# A nanobody against a Campylobacterales MOSC domain protein

A phenylalanine in a surface loop, followed by a proline and an isoleucine, formed a hydrophobic ridge on the target, a MOSC domain-containing protein from Campylobacterales. Lysines and acidic residues surrounded it.

Target sequence: MKIANVLYVKVGIVTSTKLENSKRKELVSGIKKYPVSKAYLTKTGFIDDFQADLAHHGGENKALFLFSQLTFQKINSHFNNIFDMTNMAYFGENLILSDICEKDICIGDVLKIGETKVQITQPRQPCWKLSVNTNQKEMTKFIFDSGFTGFYAKVLKEGEISQNDEVILEKRTNPNLTIEKLNQLIAFPISDESLVLEALNCKDLGKPFLESLAKKYKLKEKDEQFLSYHE

Starting nanobody (VHH): QVQLVESGGGLVQPGGSLRLSCAASGSIFIFDVMGWYRQAPGEQRESVASMTRYGMTYYADSVKGRFTISRDNAKNTVALQMNSLKPEDTAVYYCHAMNWYGDSAIHYWGQGTQVTVSS

Folding the sequences together gives this model.
């Protein structure tokens, strides 16, 4: 079933930012990605695309970063439309997709995109670099609290992705675990215990997100604080 | 010390509407999350609706489409518009607020307000 088109394909080179702190002299940021008509996707990402820290920010579960046009527009609206989706990748996106957003995509979804197949692994987790790279102090908090995160995929079949390629949903294994729902679970840690447990037991869910969710979900703390107010 | 004060509960006929409100006192910061929980006699407390500072919402399936959460960050208030009320909605409704403290959270609770849906 066709669910979207690829509006933009973006790849780039790693840029280095010197810090005043010697401990972080070698910090590298790969945020300068630019539109191309097509690119070849490998198991570790686009050939011309580098990630600054594969052990920390990259790897097979984060080989491809997908972003929704709809999500981009919502972020842009909040920030007075200062971001141009046809230009550099302000949010680190490799693809901008039409028609769908975080509510329409589930963990473990297998998508055919051009010559490739990819499997959705997790929401993007915002970090301090997002605020720096967009020059907006509130960006990291805003992305976390809005759920306008984008999402990562791992690569099942390598190949070329081109602008205007169709995005075909081929398999859905976890219909309850949309990207939107995962963003809600991590933001509202005491709201849906059964769905949190489903997420924590989902083998398709990327380990970094799973670990973050487990840390934030503290059922015992929730019950103790409520009882303290009402006993 | 932070206190959450609910208002707007009461008795209403099936199909009716109520609007719950909750105001925070003793806080000078905007909460990361505000929301509503409910507990009926003999049942576990359940989340009804929640909202982050920047508008992400959660609704329980049983209230989706009938209840609407809203908040005013400047006043540190949260409201729940409850439409098309059913006898199953009868419960004590608790205002909830939360802030992150690293990977942990601090939760705040109101005293609760009774909502009764009965003919």
């Amino acid at each position: 079933m066709k669910i979207a088109n690829v509006l933009y394909v973006k790849v780039g080179i790693v840029t280095s930012t010197k810090l005043e702190n010697s401990k972080r002299k070698e910090l590298v940021s790969g945020i300068k990605k630019y539109p191309v008509s097509k690119a070849y996707l490998t198991k570790t990402g686009f050939i011309d695309d580098f990630q600054a820290d594969l052990a920390h920010h990259g790897g097979e579960n984060k080989a491809l970063f997908l972003f929704s046009q709809l999500t981009f527009q919502k972020i842009n609206s909040h920030f007075n439309n200062i971001f141009d989706m046809t230009n550099m990748a302000y949010f680190g996106e490799n693809l901008i997709l039409s028609d769908i957003c975080e509510k329409d995509i589930c963990i473990g979804d297998v998508l055919k995109i051009g010559e490739t197949k990819v499997q959705i692994t997790q929401p993007r987790q915002p970090c301090w670099k997002l605020s720096v790279n967009t020059n907006q102090k509130e960006m990291t908090k805003f992305i976390f609290d809005s759920g306008f995160t984008g999402f990562y995929a791992k690569v099942l079949k390598e190949g070329e992705i081109s602008q205007n390629d169709e995005v075909i949903l081929e398999k859905r294994t976890n219909p309850n675990l949309t990207i939107e729902k995962l963003n809600q679970l991590i933001a509202f840690p005491i709201s849906d215990e059964s769905l949190v447990l489903e997420a924590l037991n989902c083998k398709d869910l990327g380990k970094p997100f799973l670990e973050s969710l487990a840390k934030k979900y503290k059922l015992k703390e929730k019950d103790e604080q409520f009882l303290s107010y009402h006993e | 010390q932070v206190q959450l004060v609910e208002s707007g509960g009461g008795l209403v006929q099936p199909g009716g509407s109520l609007r719950l409100s909750c105001a925070a006192s003793g806080s000078i910061f905007i909460f990361d999350v505000m929301g509503w929980y409910r507990q009926a006699p003999g049942e576990q407390r359940e989340s009804v609706a929640s909202m982050t500072r920047y508008g992400m919402t959660y609704y329980a399936d049983s209230v989706k489409g009938r209840f609407t959460i809203s908040r005013d960050n400047a006043k540190n208030t949260v409201a729940l518009q409850m439409n098309s009320l059913k006898p199953e909605d009868t419960a004590v409704y608790y205002c909830h607020a939360m802030n992150w403290y690293g990977d942990s959270a601090i939760h705040y609770w109101g005293q609760g307000t009774q909502v009764t849906v009965s003919s």

All structures and shifts in binding described here were computed, and none was checked by experiment. Residues are numbered sequentially along each chain, without an antibody numbering scheme.

At the start, the nanobody's CDR2 lay across target Asp145 and Phe188, while CDR3 reached toward target Lys215, Lys216 and Lys218. Each variant was built on the current lead, initially the starting design, and compared with it.

## The region around target Lys141 and Asp145

Thr52Ile + Asp103Glu sharply decreased predicted affinity. In CDR2, Thr52 had hydrogen-bonded to the backbone of target Asp145 and rested against Phe188. In CDR3, Asp103 had formed salt bridges with target Lys215 and Lys216. Isoleucine lacks threonine's hydroxyl, but the variant could not be placed reliably on the target, and the two swaps could not be separated.

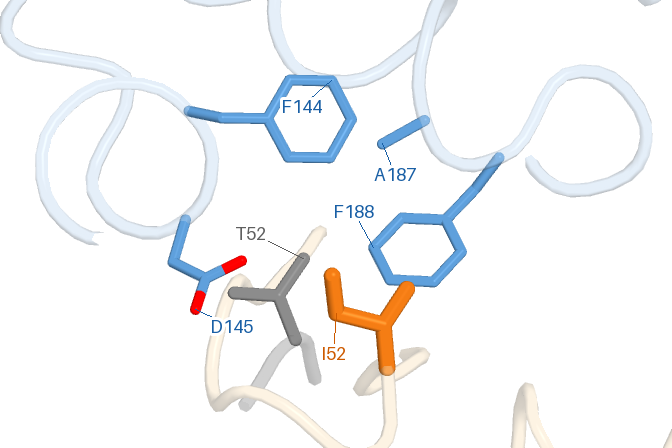
Thr52Ile near target Asp145 and Phe188, with the old side chain gray, the new one orange and target residues blue. Only one of the repeated predictions is pictured each time, with dashes for its possible hydrogen bonds; the text counts only contacts that most of the models share.

Arg53Ser left the modelled interaction about as strong as before. This CDR2 swap removed a positive charge near target Lys141 and added a hydrogen bond to Asp145. Binder His107 lost its contacts with target Gln225, perhaps offsetting that. The lead stood.

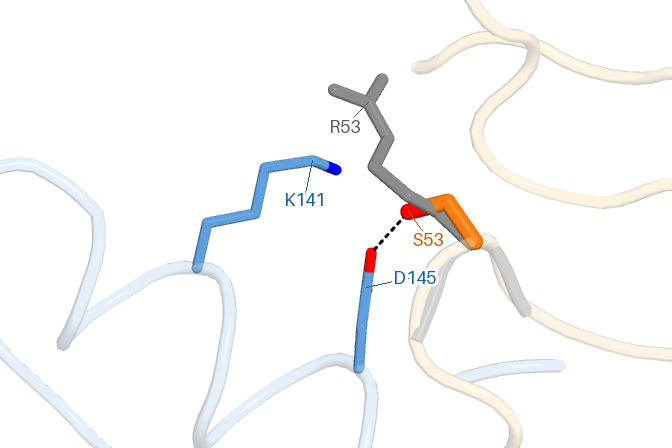
Arg53Ser beside target Lys141 and Asp145.

With Asp32Glu + Ile106Leu, predicted affinity decreased. The longer acid in CDR1 kept both the salt bridge to target Lys141 and the unfavorable proximity to Asp145. In CDR3, Ile106 had only grazed target Gln225, and leucine made no lasting contact. Binder Trp100 and His107 lost touch with target Pro189 and Gln225, respectively, suggesting a disturbed CDR3. The pair was dropped.

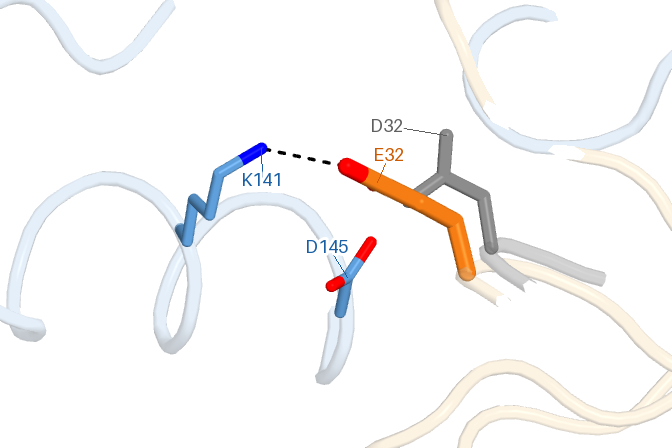
Asp32Glu beside target Lys141 and Asp145.

## The Phe188 ridge and its charged rim

Tyr58Ile strengthened the modelled interaction and became the current lead. The CDR2 tyrosine had lain against target Phe188 and Ser191, whereas isoleucine touched Phe188 and Gln184. Binder Arg53 gained a salt bridge to target Asp145, although some framework contacts disappeared. The smaller hydrophobic side chain may have let CDR2 settle differently.

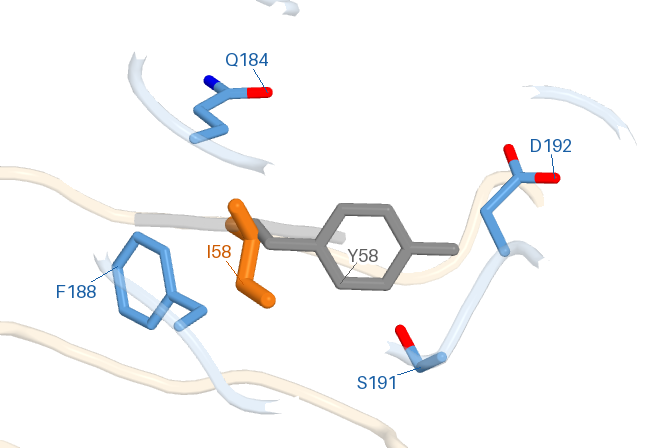
Tyr58Ile among target Gln184, Phe188, Ser191 and Asp192.

Predicted affinity increased with Arg53Tyr + Ser104Asp, and both swaps were carried forward. Tyr53 gave up arginine's salt bridge to target Asp145 but lay against Lys141 without charge repulsion. In CDR3, Ser104 had no persistent partner in the lead, while aspartate formed a salt bridge with target Lys218. Both changes suited a lysine-rich rim, though neither was tested alone.

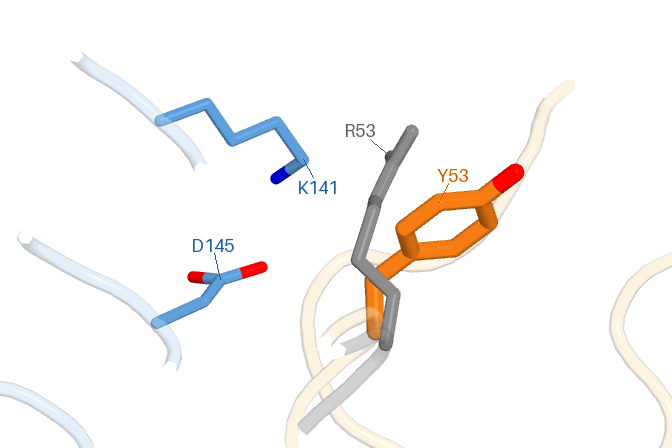
Arg53Tyr beside target Lys141 and Asp145.

His107Gln made no appreciable difference to predicted affinity and was not kept. The CDR3 histidine had rested against target Ile190, while glutamine merely brushed Ile190, Leu219 and Asp223. A new salt bridge from binder Asp104 to target Lys222 may have compensated.

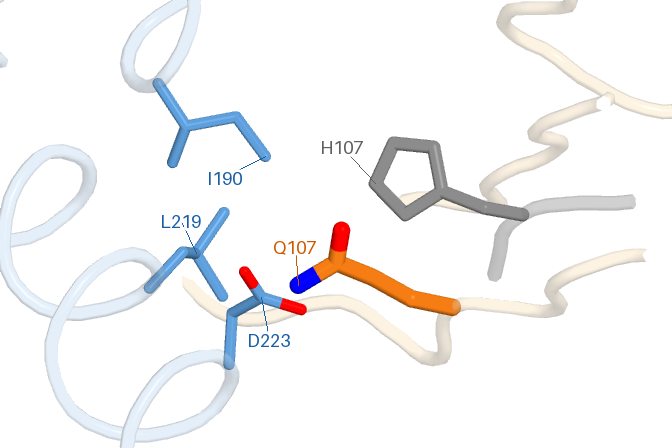
His107Gln near target Ile190, Leu219 and Asp223.

## CDR2 across target Asp145 and Phe188

The modelled interaction became much weaker with Thr52Ile + Tyr53His. Thr52 had bonded to the backbone of target Asp145, and Tyr53 had leaned on Lys141. No trustworthy pose emerged to show new contacts, and the pair was discarded. Thr52Ile was the feature shared with the first variant.

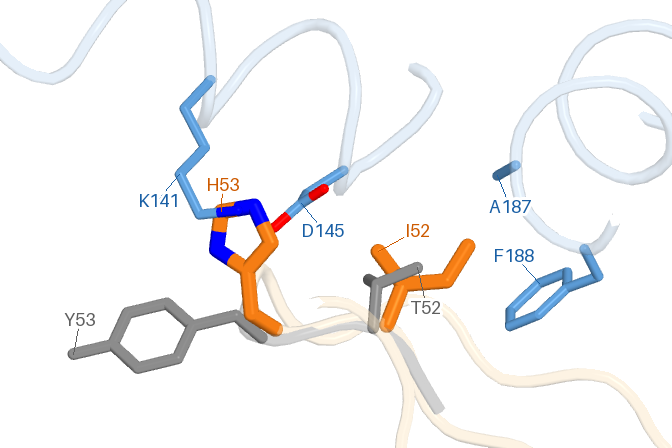
Thr52Ile + Tyr53His, laid onto the earlier design's pose, near target Lys141, Asp145 and Phe188.

Ile58Phe + Ala105Leu brought a large decrease in predicted affinity and was set aside. Phenylalanine kept target Phe188 but traded Gln184 for Ser191, resembling the original tyrosine. In CDR3, Leu105 only skimmed target Pro189, as alanine had, along with Asp223. Binder Asp103 lost its salt bridge to target Lys216. The added bulk may have fitted poorly at either position.

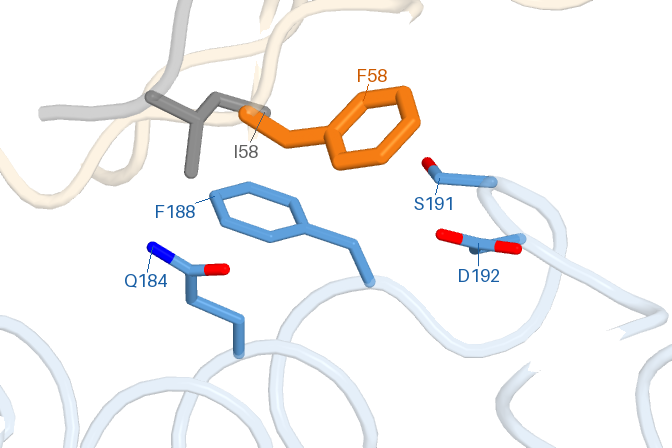
Ile58Phe among target Gln184, Phe188, Ser191 and Asp192.

Ser50Pro + Ile58Tyr increased predicted affinity, giving a new current lead. Proline, in CDR2, touched target Phe188 as serine had. The restored tyrosine kept isoleucine's contacts with Gln184 and Phe188, added Lys181 and Leu185, and hydrogen-bonded to Asp192. Binder Thr57 also regained a backbone hydrogen bond to target Gln184. Tyrosine had reached far less alongside Ser50, so proline may have helped position it, although the lead also carried Tyr53 and Asp104 by then.

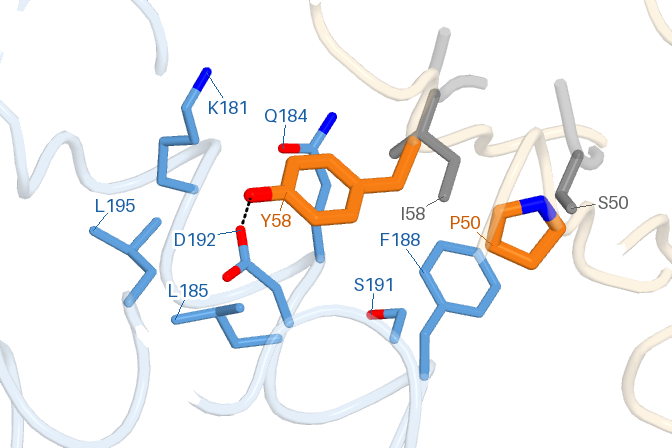
Ser50Pro + Ile58Tyr near target Lys181, Gln184, Leu185, Phe188 and Asp192.

Under Tyr58His + Tyr108Asn the modelled interaction got weaker, so the lead stayed. Histidine hydrogen-bonded to target Gln184 and Asp192 but no longer reached Lys181 or Leu185. CDR3 position 108 had no stable target contact in either form, yet binder His96, Met98 and Trp100 lost hydrophobic contacts. Either the smaller ring or an indirect effect on CDR3 could have been responsible.

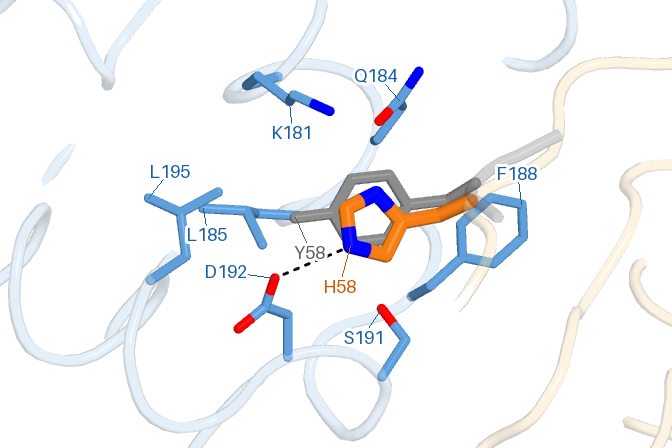
Tyr58His among target Lys181, Gln184, Leu185, Phe188 and Asp192.

Predicted affinity fell steeply for Thr52Ile + Tyr58Leu, which was not retained. The swaps removed the hydroxyls that had bonded to the target's Asp145 backbone and to Asp192. The pose was too uncertain to interpret, as in every variant containing Ile52, so leucine's own effect remained unknown.

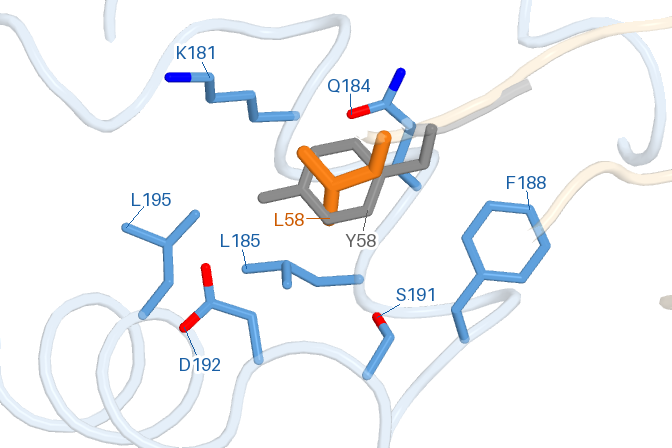
Tyr58Leu near target Gln184, Leu185, Phe188 and Asp192.

## Along the ridge, from Ile190 to Phe188

His107Gln, now on the Pro50 lead, again left predicted affinity essentially unchanged and was not adopted. Histidine's contact with target Ile190 gave way to glancing contacts with Ile190, Leu219 and Lys222. Elsewhere, hydrogen bonds to target Ser191 and Asp145 appeared as some hydrophobic contacts faded. The ring seemed dispensable.

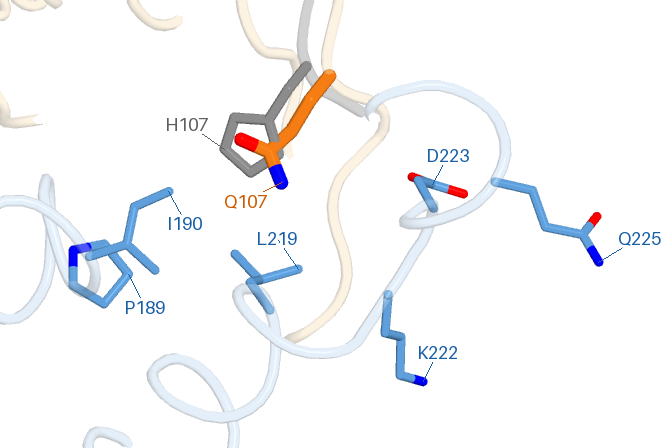
His107Gln near target Ile190, Leu219 and Lys222.

Thr52Leu alone greatly weakened the modelled interaction and was rejected. Leucine touched target Phe144, Asp145 and Phe188, but the hydrogen bond to the Asp145 backbone was gone. The pose shifted, and binder Tyr37 and Ser47 left target Ile190 and Ser191. Together with the isoleucine variants, this suggested that position 52 needed a small side chain able to hydrogen-bond.

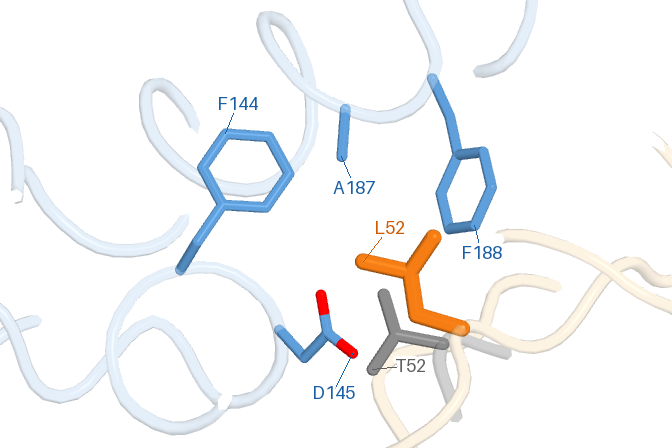
Thr52Leu among target Phe144, Asp145, Ala187 and Phe188.

Ala105Ile decreased predicted affinity, leaving the lead in place. Alanine had made only marginal contact with target Pro189, and isoleucine instead met Leu219. Binder Tyr58, His96 and Met98 lost target Leu185, Ile190 and Pro189, respectively. The same losses had accompanied the neutral His107Gln, however, so the contacts did not fully explain the decrease.

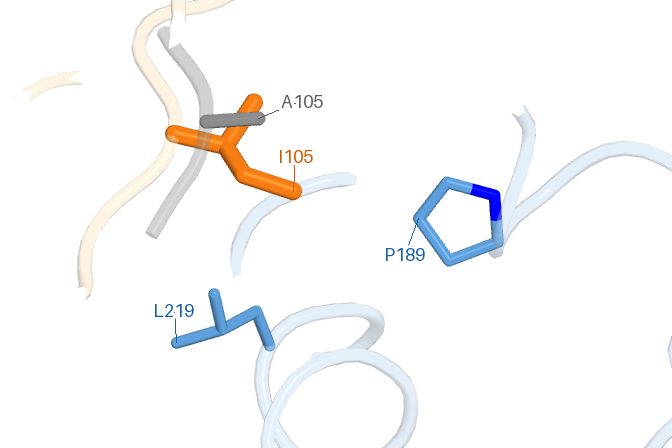
Ala105Ile near target Pro189 and Leu219.

Tyr53Arg + Tyr58Phe made the modelled interaction far weaker and was not kept. Arginine still touched target Lys141, but the backbone hydrogen bond from position 53 to Asp145 disappeared. Phenylalanine retained most of tyrosine's neighbors, traded target Leu185 for Ser191, and could not hydrogen-bond to Asp192. Either lost bond may have mattered.

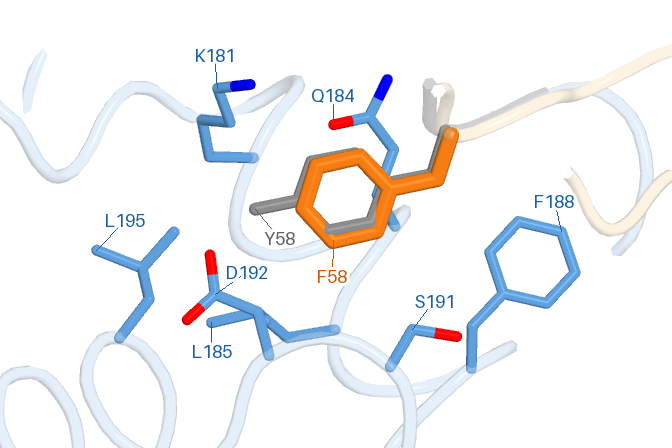
Tyr58Phe among target Lys181, Gln184, Leu185, Phe188, Ser191 and Asp192.

## The whole interface

The best design overall carried Ser50Pro + Arg53Tyr + Ser104Asp, with position 58 back to tyrosine. Its predicted affinity was far higher than the starting design's, and its interface was modelled with confidence.

Final nanobody: QVQLVESGGGLVQPGGSLRLSCAASGSIFIFDVMGWYRQAPGEQRESVAPMTYYGMTYYADSVKGRFTISRDNAKNTVALQMNSLKPEDTAVYYCHAMNWYGDDAIHYWGQGTQVTVSS

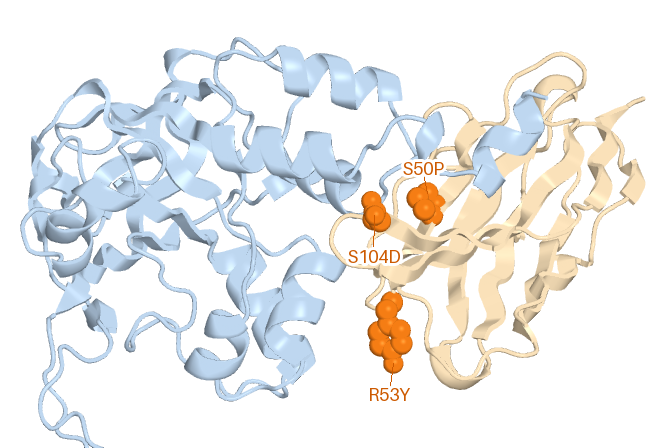
The final complex, with the target pale blue, the binder pale orange and side chains that differ from the start as orange spheres.

The predictions favored a CDR2 anchored between target Asp145 and Phe188. The clearest requirement was binder Thr52, small and hydrogen-bonded to the Asp145 backbone. Pro50 with Tyr58 was the preferred pairing beside Phe188, the tyrosine ring lying along target Gln184 and Leu185 and its hydroxyl reaching Asp192. Binder Tyr54, Met56 and Trp100 supplied broad packing but were never varied.

At the rim, the predictions favored neutral Tyr53 against target Lys141 together with acidic Asp104 facing Lys218, alongside the existing salt bridges of binder Asp32 and Asp103. Position 107 accepted histidine or glutamine. The computed outcomes argued against leucine or isoleucine at positions 52 and 105 and, less firmly because it was never tested alone, phenylalanine at 58.